Mutating a minibinder against a Nostocales TPR protein

The target was a TPR repeat-containing protein from Nostocales, or possibly one domain of it. Its binding site was largely helical and rich in aromatic side chains, with several charged residues among them.

Target sequence: MKLWKLAASILVFSTIIISPKANAQNLLKPQQLAPLQNSVSPNSKDVDTYFTQGFKKVELKDFRGAIADFNKILEIDPNNAYAYVGRGFSRFGLASYQGAKKDFDKALEITPDIAYAHFFRGFTLVMLEDKQGAIADLQKASTLFKEEGEDEFAQKADNAVKQIEAS

Starting binder, 84 residues: MLPDFAFFYYAYRRDRGDAPPEEEELYRRVGAANPQFPTALFDEMIDFVLRGDGEFDLDAARARQLAAIESIDDPDLRRALLAA

Modelled complex:
């Protein structure tokens, strides 16, 4: 499966014991994605390819190249909230904080409960001197990370809130 | 690839409905072996944004990840992560 191969290459820096069972938990899905097959579905192998290329370029500090890859995703799927998050993070890496905020705003307009979008927008808002917005986003990220079982990420977000409140 | 981006891509696949549960368990097990492993990017962002010194530098995040891997007591897991 090409998508499985792409997922494996993304995780190349981690040891992964690949189980023969591939069932996903249905409780974590807001809706089944199968009904989208009867409409124009934006998800394709090209989208996953551009995600992995974009993340690789971010890792190499090629933020402009990453933005180009996330733009390719948005040409295929203009409502891909995670592509907006990836582009926003790449713009943060270029110190384009207003541009990063616009991308995180769009991601959260499409999908309000992306913990990473709230987390990254929170720190972007610190750079834009909006402490109250930053606190609100980091608190939301902490709540979402806890719901996802990511207690360490949630604790980091909570500690960041305390540091912002103390400054 | 930094594990933080792998966690992000996993979140995307989970919301899309095709993330395998074994990947979630693997990430949880690695994090249990060293709680700082899954937060290397967050730690760099916190340092950059809240301390205000230096540059945002993903090489610093990678260095935190390496230190976290080297502190893992399980030598087979440590070797596998270093080889990745």
């Amino acid at each position: 499966m090409k998508l499985w191969k792409l997922a494996a290459s993304i995780l190349v820096f981690s040891t992964i014991i690949i189980s023969p069972k591939a069932n996903a938990q249905n409780l974590l899905k807001p809706q089944q994605l199968a009904p989208l097959q009867n409409s124009v579905s934006p998800n394709s192998k090209d989208v996953d390819t551009y995600f992995t290329q974009g993340f690789k370029k971010v890792e190499l500090k090629d933020f402009r190249g990453a933005i180009a890859d996330f733009n390719k995703i948005l040409e295929i799927d203009p409502n891909n909230a995670y592509a907006y998050v990836g582009r926003g993070f790449s713009r943060f890496g270029l110190a384009s904080y207003q541009g990063a905020k616009k991308d995180f705003d769009k991601a959260l307009e499409i999908t309000p409960d992306i913990a990473y979008a709230h987390f990254f927008r929170g720190f972007t808002l610190v750079m834009l001197e909006d402490k109250q917005g930053a606190i609100a986003d980091l608190q939301k990220a902490s709540t979402l990370f806890k719901e996802e079982g990511e207690d360490e990420f949630a604790q980091k977000a909570d500690n960041a809130v305390k540091q912002i409140e103390a400054s | 690839m930094l594990p933080d981006f792998a966690f992000f891509y996993y979140a995307y696949r989970r919301d899309r409905g095709d993330a395998p549960p074994e990947e979630e368990e693997l990430y949880r097990r690695v994090g249990a072996a060293n709680p700082q492993f899954p937060t290397a990017l967050f730690d760099e962002m916190i340092d950059f944004v809240l301390r205000g010194d230096g540059e945002f530098d993903l090489d610093a995040a990678r260095a935190r990840q390496l230190a976290a891997i080297e502190s893992i007591d399980d030598p087979d897991l440590r070797r596998a992560l270093l080889a990745a």

Every structure and every effect on binding here was computed, not measured. Mutated positions always belong to the binder.

1. The first candidate changed Y to I at position 12 and A to L at 19. Y12 lay against target F51 and Y82 and hydrogen-bonded to N80; A19 had no stable partner. With these mutations in place, the target was predicted to be engaged less well than by the starting design. I12 kept both aromatic contacts, but the binder shifted and the hydrogen bond disappeared, a plausible cost of losing the hydroxyl.

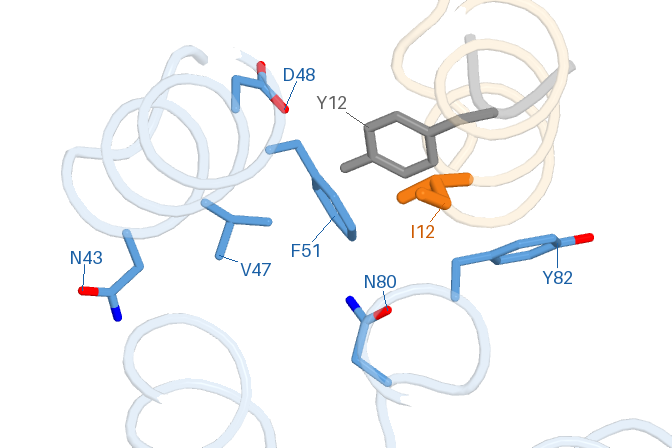
Y to I at position 12, old side chain gray and new orange, with target residues including F51, N80 and Y82 in blue. Throughout, dashed lines are the polar contacts of just the one model drawn; the discussion ignores those that don't recur across predictions.

2. Next came D to Y at position 4, which had no lasting contact, and R to F at 16, which formed a salt bridge with target D48. Against the working design, still the starting sequence, this candidate was predicted to bind far more weakly. It could not be placed reliably; losing the charge pair may have contributed.

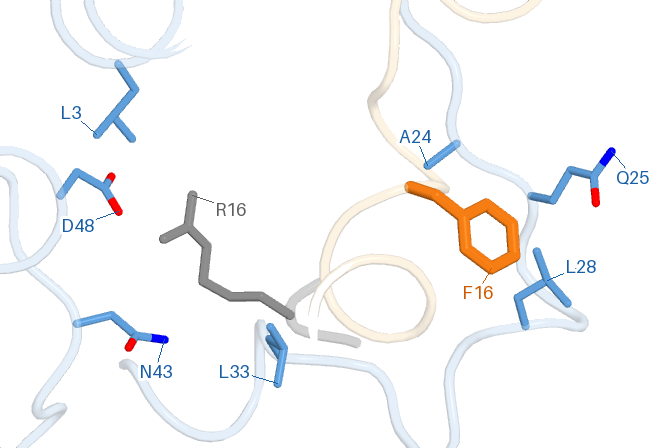
R to F at position 16, overlaid on the earlier pose, with target L28, N43 and D48.

3. This candidate combined R to Y at position 14, E to T at 22 and D to E at 57. R14 made a salt bridge with target E148, E22 had no regular partner, and D57 grazed target K61. According to the prediction, the binder became much worse at holding the target. No trustworthy arrangement emerged, perhaps because tyrosine could not replace the positive charge.

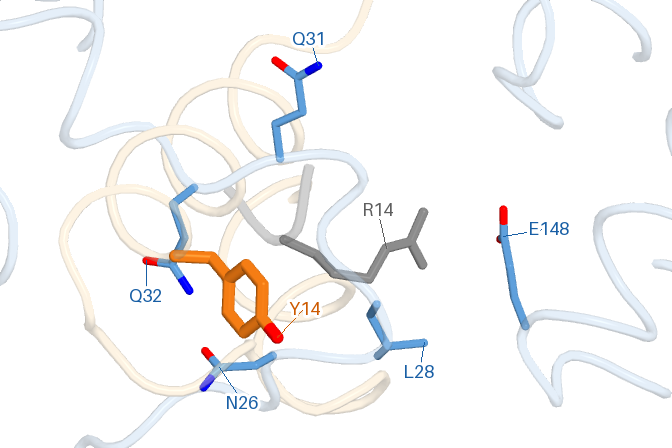
R to Y at position 14, superimposed on the earlier pose, with target Q31, Q32 and E148.

4. The mutations were Y to H at position 12, L to E at 26 and V to I at 49. Y12 met target F51, N80 and Y82, L26 touched target I16, and V49 nestled among target F92, F123, V126 and M127. Modelled binding dropped sharply. Without a dependable structure, I could not separate a smaller ring, a new charge and possible crowding as causes.

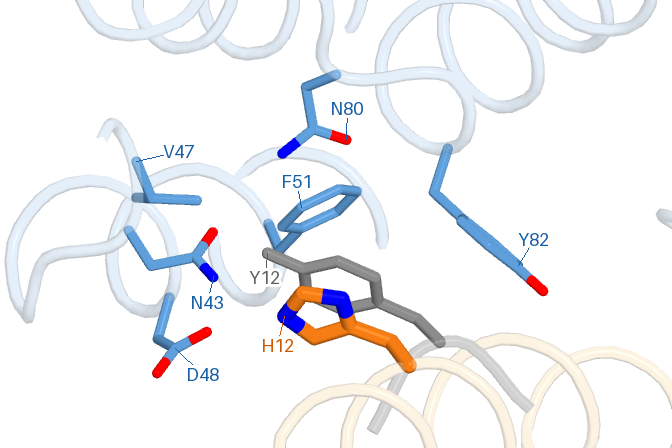
Y to H at position 12, overlaid on the earlier pose, with target F51, N80 and Y82.

5. Here D went to Y at position 15, T to D at 39 and L to M at 58. D15 hydrogen-bonded to target Y82, T39 touched target F153 and K156, and L58 rested on target V58 and F63. The candidate's predicted affinity decreased greatly. Its placement was uncertain, so disruption of the bond to Y82 was only one possible explanation.

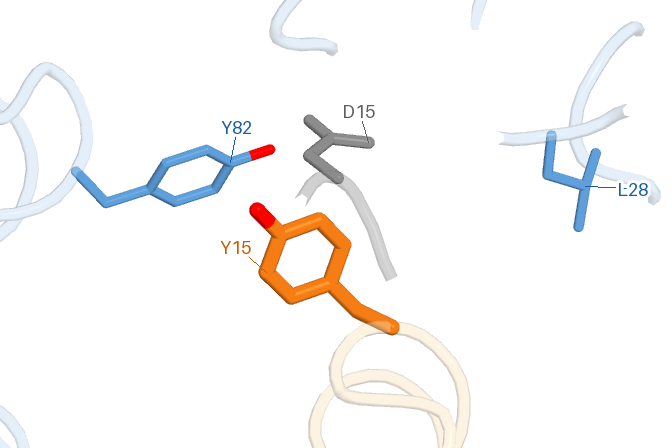
D to Y at position 15, set on the earlier pose, with target L28 and Y82.

6. This candidate changed Y to V at position 9, Y to M at 12 and G to Q at 17. Y9 lay against target F51 and F55 and hydrogen-bonded to D48, Y12 held target F51, N80 and Y82, and G17 made no lasting contact. With all three in place, predicted engagement was far poorer than the working design's. No convincing complex formed, possibly because two neighbouring rings and their hydrogen bonds went together.

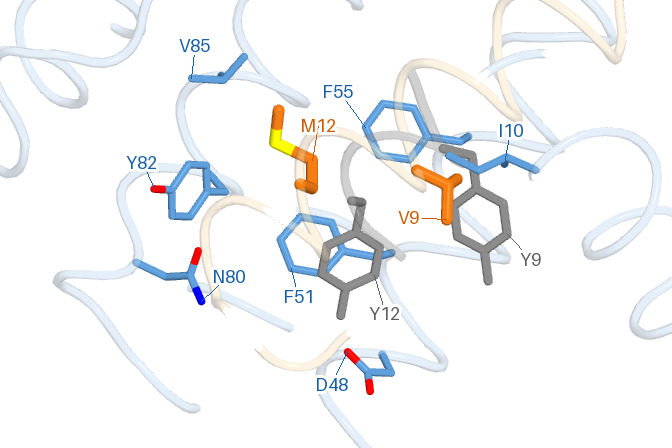
Y to M at position 12 and Y to V at 9, with target D48, F51, F55 and Y82.

7. Next were M to P at position 1, G to D at 17 and L to F at 58. M1 touched target F55 and made a backbone hydrogen bond to E59, G17 lacked a partner, and L58 met target V58 and F63. Compared with the working design, the candidate was expected to bind far more weakly. Its position was too uncertain to reveal why.

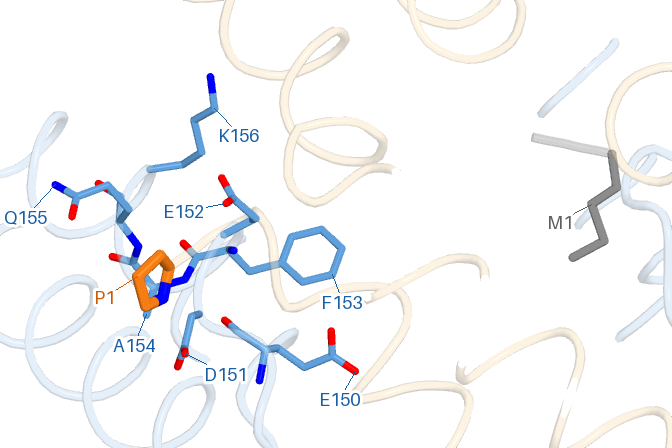
M to P at position 1, overlaid on the earlier pose, with target residues E150 through K156.

8. This set comprised F to D at position 7, E to L at 24 and F to L at 42. Both phenylalanines touched target F153, with F42 also reaching target Y116, F119 and F145; E24 had no stable contact. The prediction made the binder much worse at holding the target. No reliable pose was found, and I suspected the removal of two rings from an aromatic cluster.

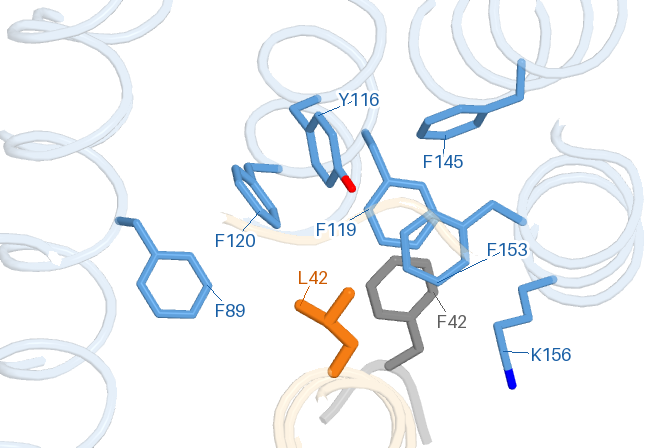
F to L at position 42, with target Y116, F119, F145 and F153.

9. The candidate changed P to S at position 3, A to V at 19 and L to V at 58. Only L58 had steady partners, target V58 and F63. Modelled binding rose, and this became the working design. In a shifted pose, S3 hydrogen-bonded to target E59, replacing bonds from binder M1 and L2. Binder V58 met target E59, K61 and F63, V19 stayed free, and binder Y27 gained a hydrogen bond to target E150. The new polar contacts may have helped, though no mutation was isolated.

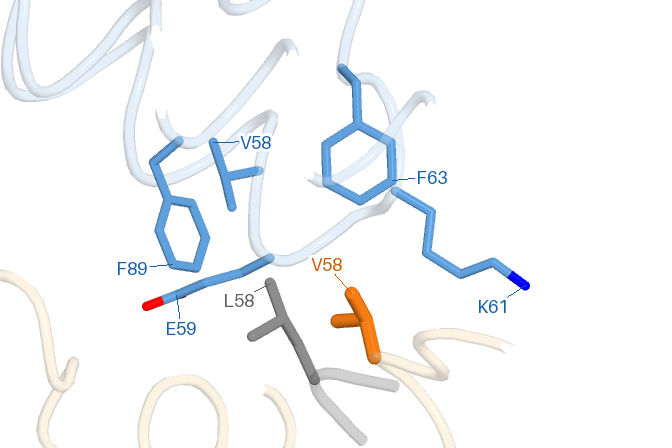
L to V at binder position 58, with target V58, E59, K61 and F63.

10. Then came L to M at position 2, F to M at 8 and L to Y at 77. L2 touched target I10, F8 sat among target F55, Y82, V85 and Y116, and L77 had no consistent contact. With these in place, the target was predicted to be engaged better, and all three were kept. The binder shifted: M2 met target L11, M8 retained the ring's partners, and Y77 reached target W4 and A8. Broader contact with the target's N-terminal region was a possible reason.

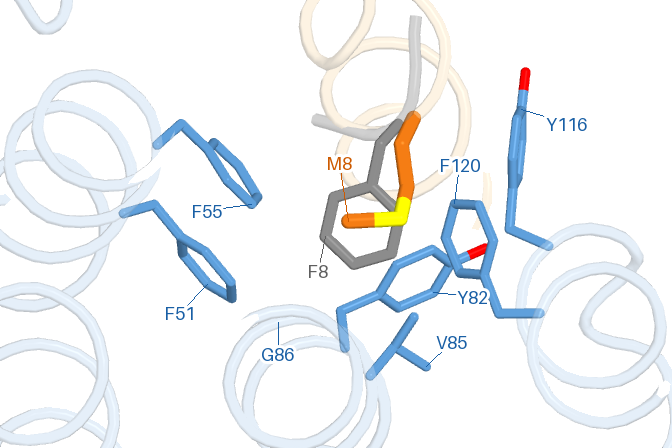
F to M at position 8, with target F55, Y82, V85 and Y116.

11. This candidate paired Y to V at position 9 with G to R at 31. Y9 now touched target S14, I18, F51 and F55 and hydrogen-bonded to D48; G31 had no steady partner. Relative to the working design, it was predicted to bind more tightly, and both mutations were carried forward. V9 kept only target F55, while R31 formed salt bridges with target E150 and E152. Those probably outweighed the lost contacts. Valine was evidently tolerable here, where, unlike in candidate 6, Y12 remained.

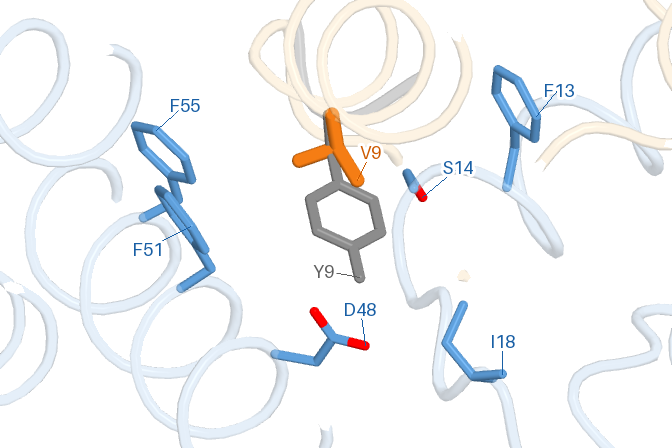
Y to V at position 9, with target S14, I18, D48, F51 and F55.

12. The mutations were E to Q at position 22, F to V at 56 and V back to L at 58. E22 was unengaged, F56 lay against target F63, F89, F92 and G93, and binder V58 touched target E59, K61 and F63. According to the prediction, the binder held the target far less well. The pose moved, V56 lost the whole patch, and L58 kept only target K61. Valine was probably too short to stand in for the ring.

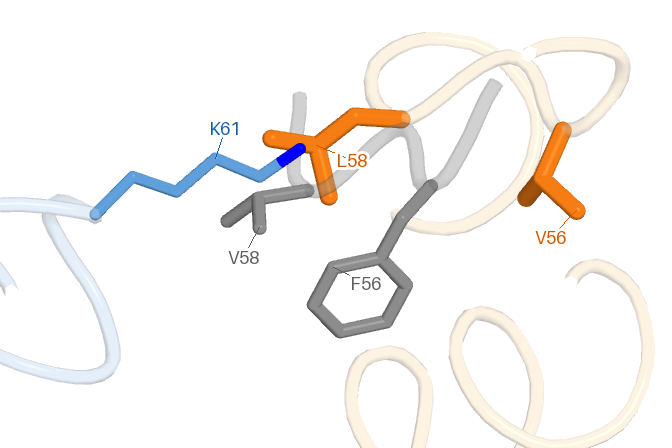
V to L at position 58 and F to V at 56, the old binder overlaid on the new pose, with target K61.

13. Here F went to M at position 5, F to K at 37 and D to W at 74. F5 contacted target F55, V58, E59 and F89, F37 made a backbone hydrogen bond to target E152, and D74 brushed target K5. Computed binding fell steeply. In the altered pose, M5 lost target F89, K37 only grazed target E152, and W74 found no partner. Binder S3 also lost its bond to target E59, and R31 its bridge to E152; new hydrogen bonds apparently did not compensate.

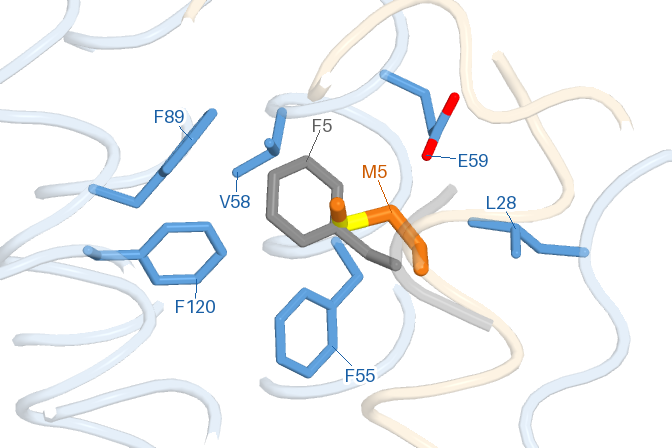
F to M at position 5, with target F55, V58, E59 and F89.

14. This candidate reverted M to L at position 2, M to F at 8 and R to G at 31. M2 touched target I10 and L11, M8 met target F55, Y82, V85 and Y116, and R31 paired with target E150 and E152. Predicted affinity decreased greatly. F8 kept the same partners, but L2 merely skimmed target E59 and G31 made no bridges. That supported a role for R31 without isolating it.

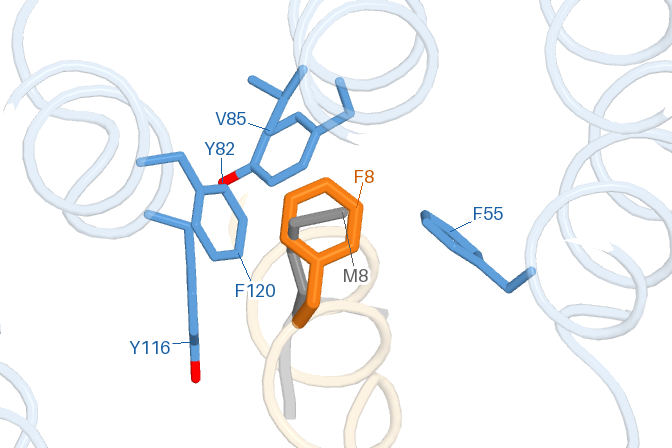
M to F at position 8, with target F55, Y82, V85 and Y116.

15. The candidate changed L to F at position 26, F to W at 48 and L to F at 81. L26 touched target L6 and L28, F48 met target F92 and M127, and L81 had no stable contact. With these in place, predicted engagement was far worse than the working design's. The binder shifted, F26 traded its partners for target S9, W48 added target Y97, and F81 reached target A7. The extra bulk may have disturbed the fit, but the contacts gave no clear explanation.

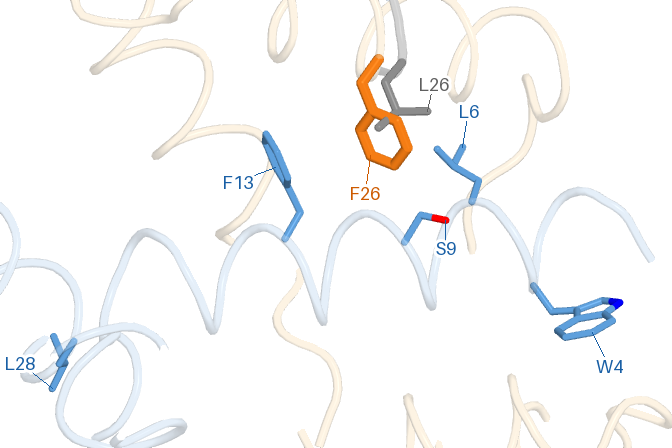
L to F at position 26, with target L6, S9 and L28.

The best design was candidate 11, predicted to bind far better than the start. It carried S3, V19 and V58 from candidate 9, M2, M8 and Y77 from candidate 10, and its own V9 and R31.

Final sequence: MMSDFAFMVYAYRRDRGDVPPEEEELYRRVRAANPQFPTALFDEMIDFVLRGDGEFDVDAARARQLAAIESIDDPDYRRALLAA

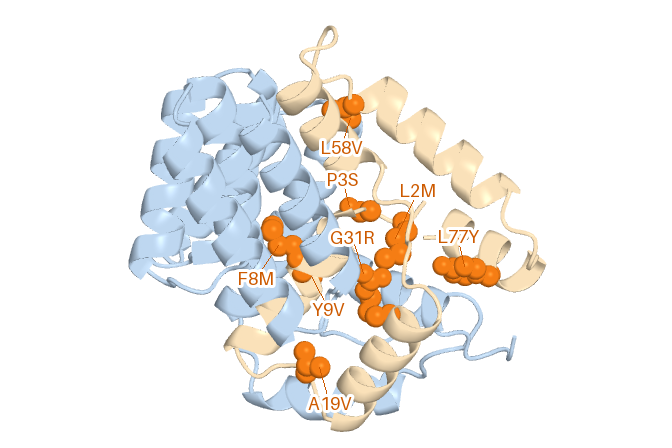
The whole final complex, target pale blue and binder pale orange, with side chains that differ from the start as orange spheres.

The predictions favored a broad hydrophobic face, although mutations always came in groups, so each positional preference was an inference. Binder F5, F7, F42 and F56 set rings against target F55, F153, F120 and F92, respectively, while M45, I46, F48 and V49 covered the patch around target F92, F123 and M127. Position 12 seemed to need tyrosine's ring and hydroxyl, whereas methionine served at 8 and valine at 9 and 58.

Around that face, the favored designs matched charges: binder R14, R16 and R31 faced target E148, D48 and the E150/E152 pair, and binder S3 and D15 hydrogen-bonded to target E59 and Y82. The predictions argued against removing those arginines, replacing the rings at 5, 7, 12, 42 and 56, or enlarging 26, 48 and 81 together.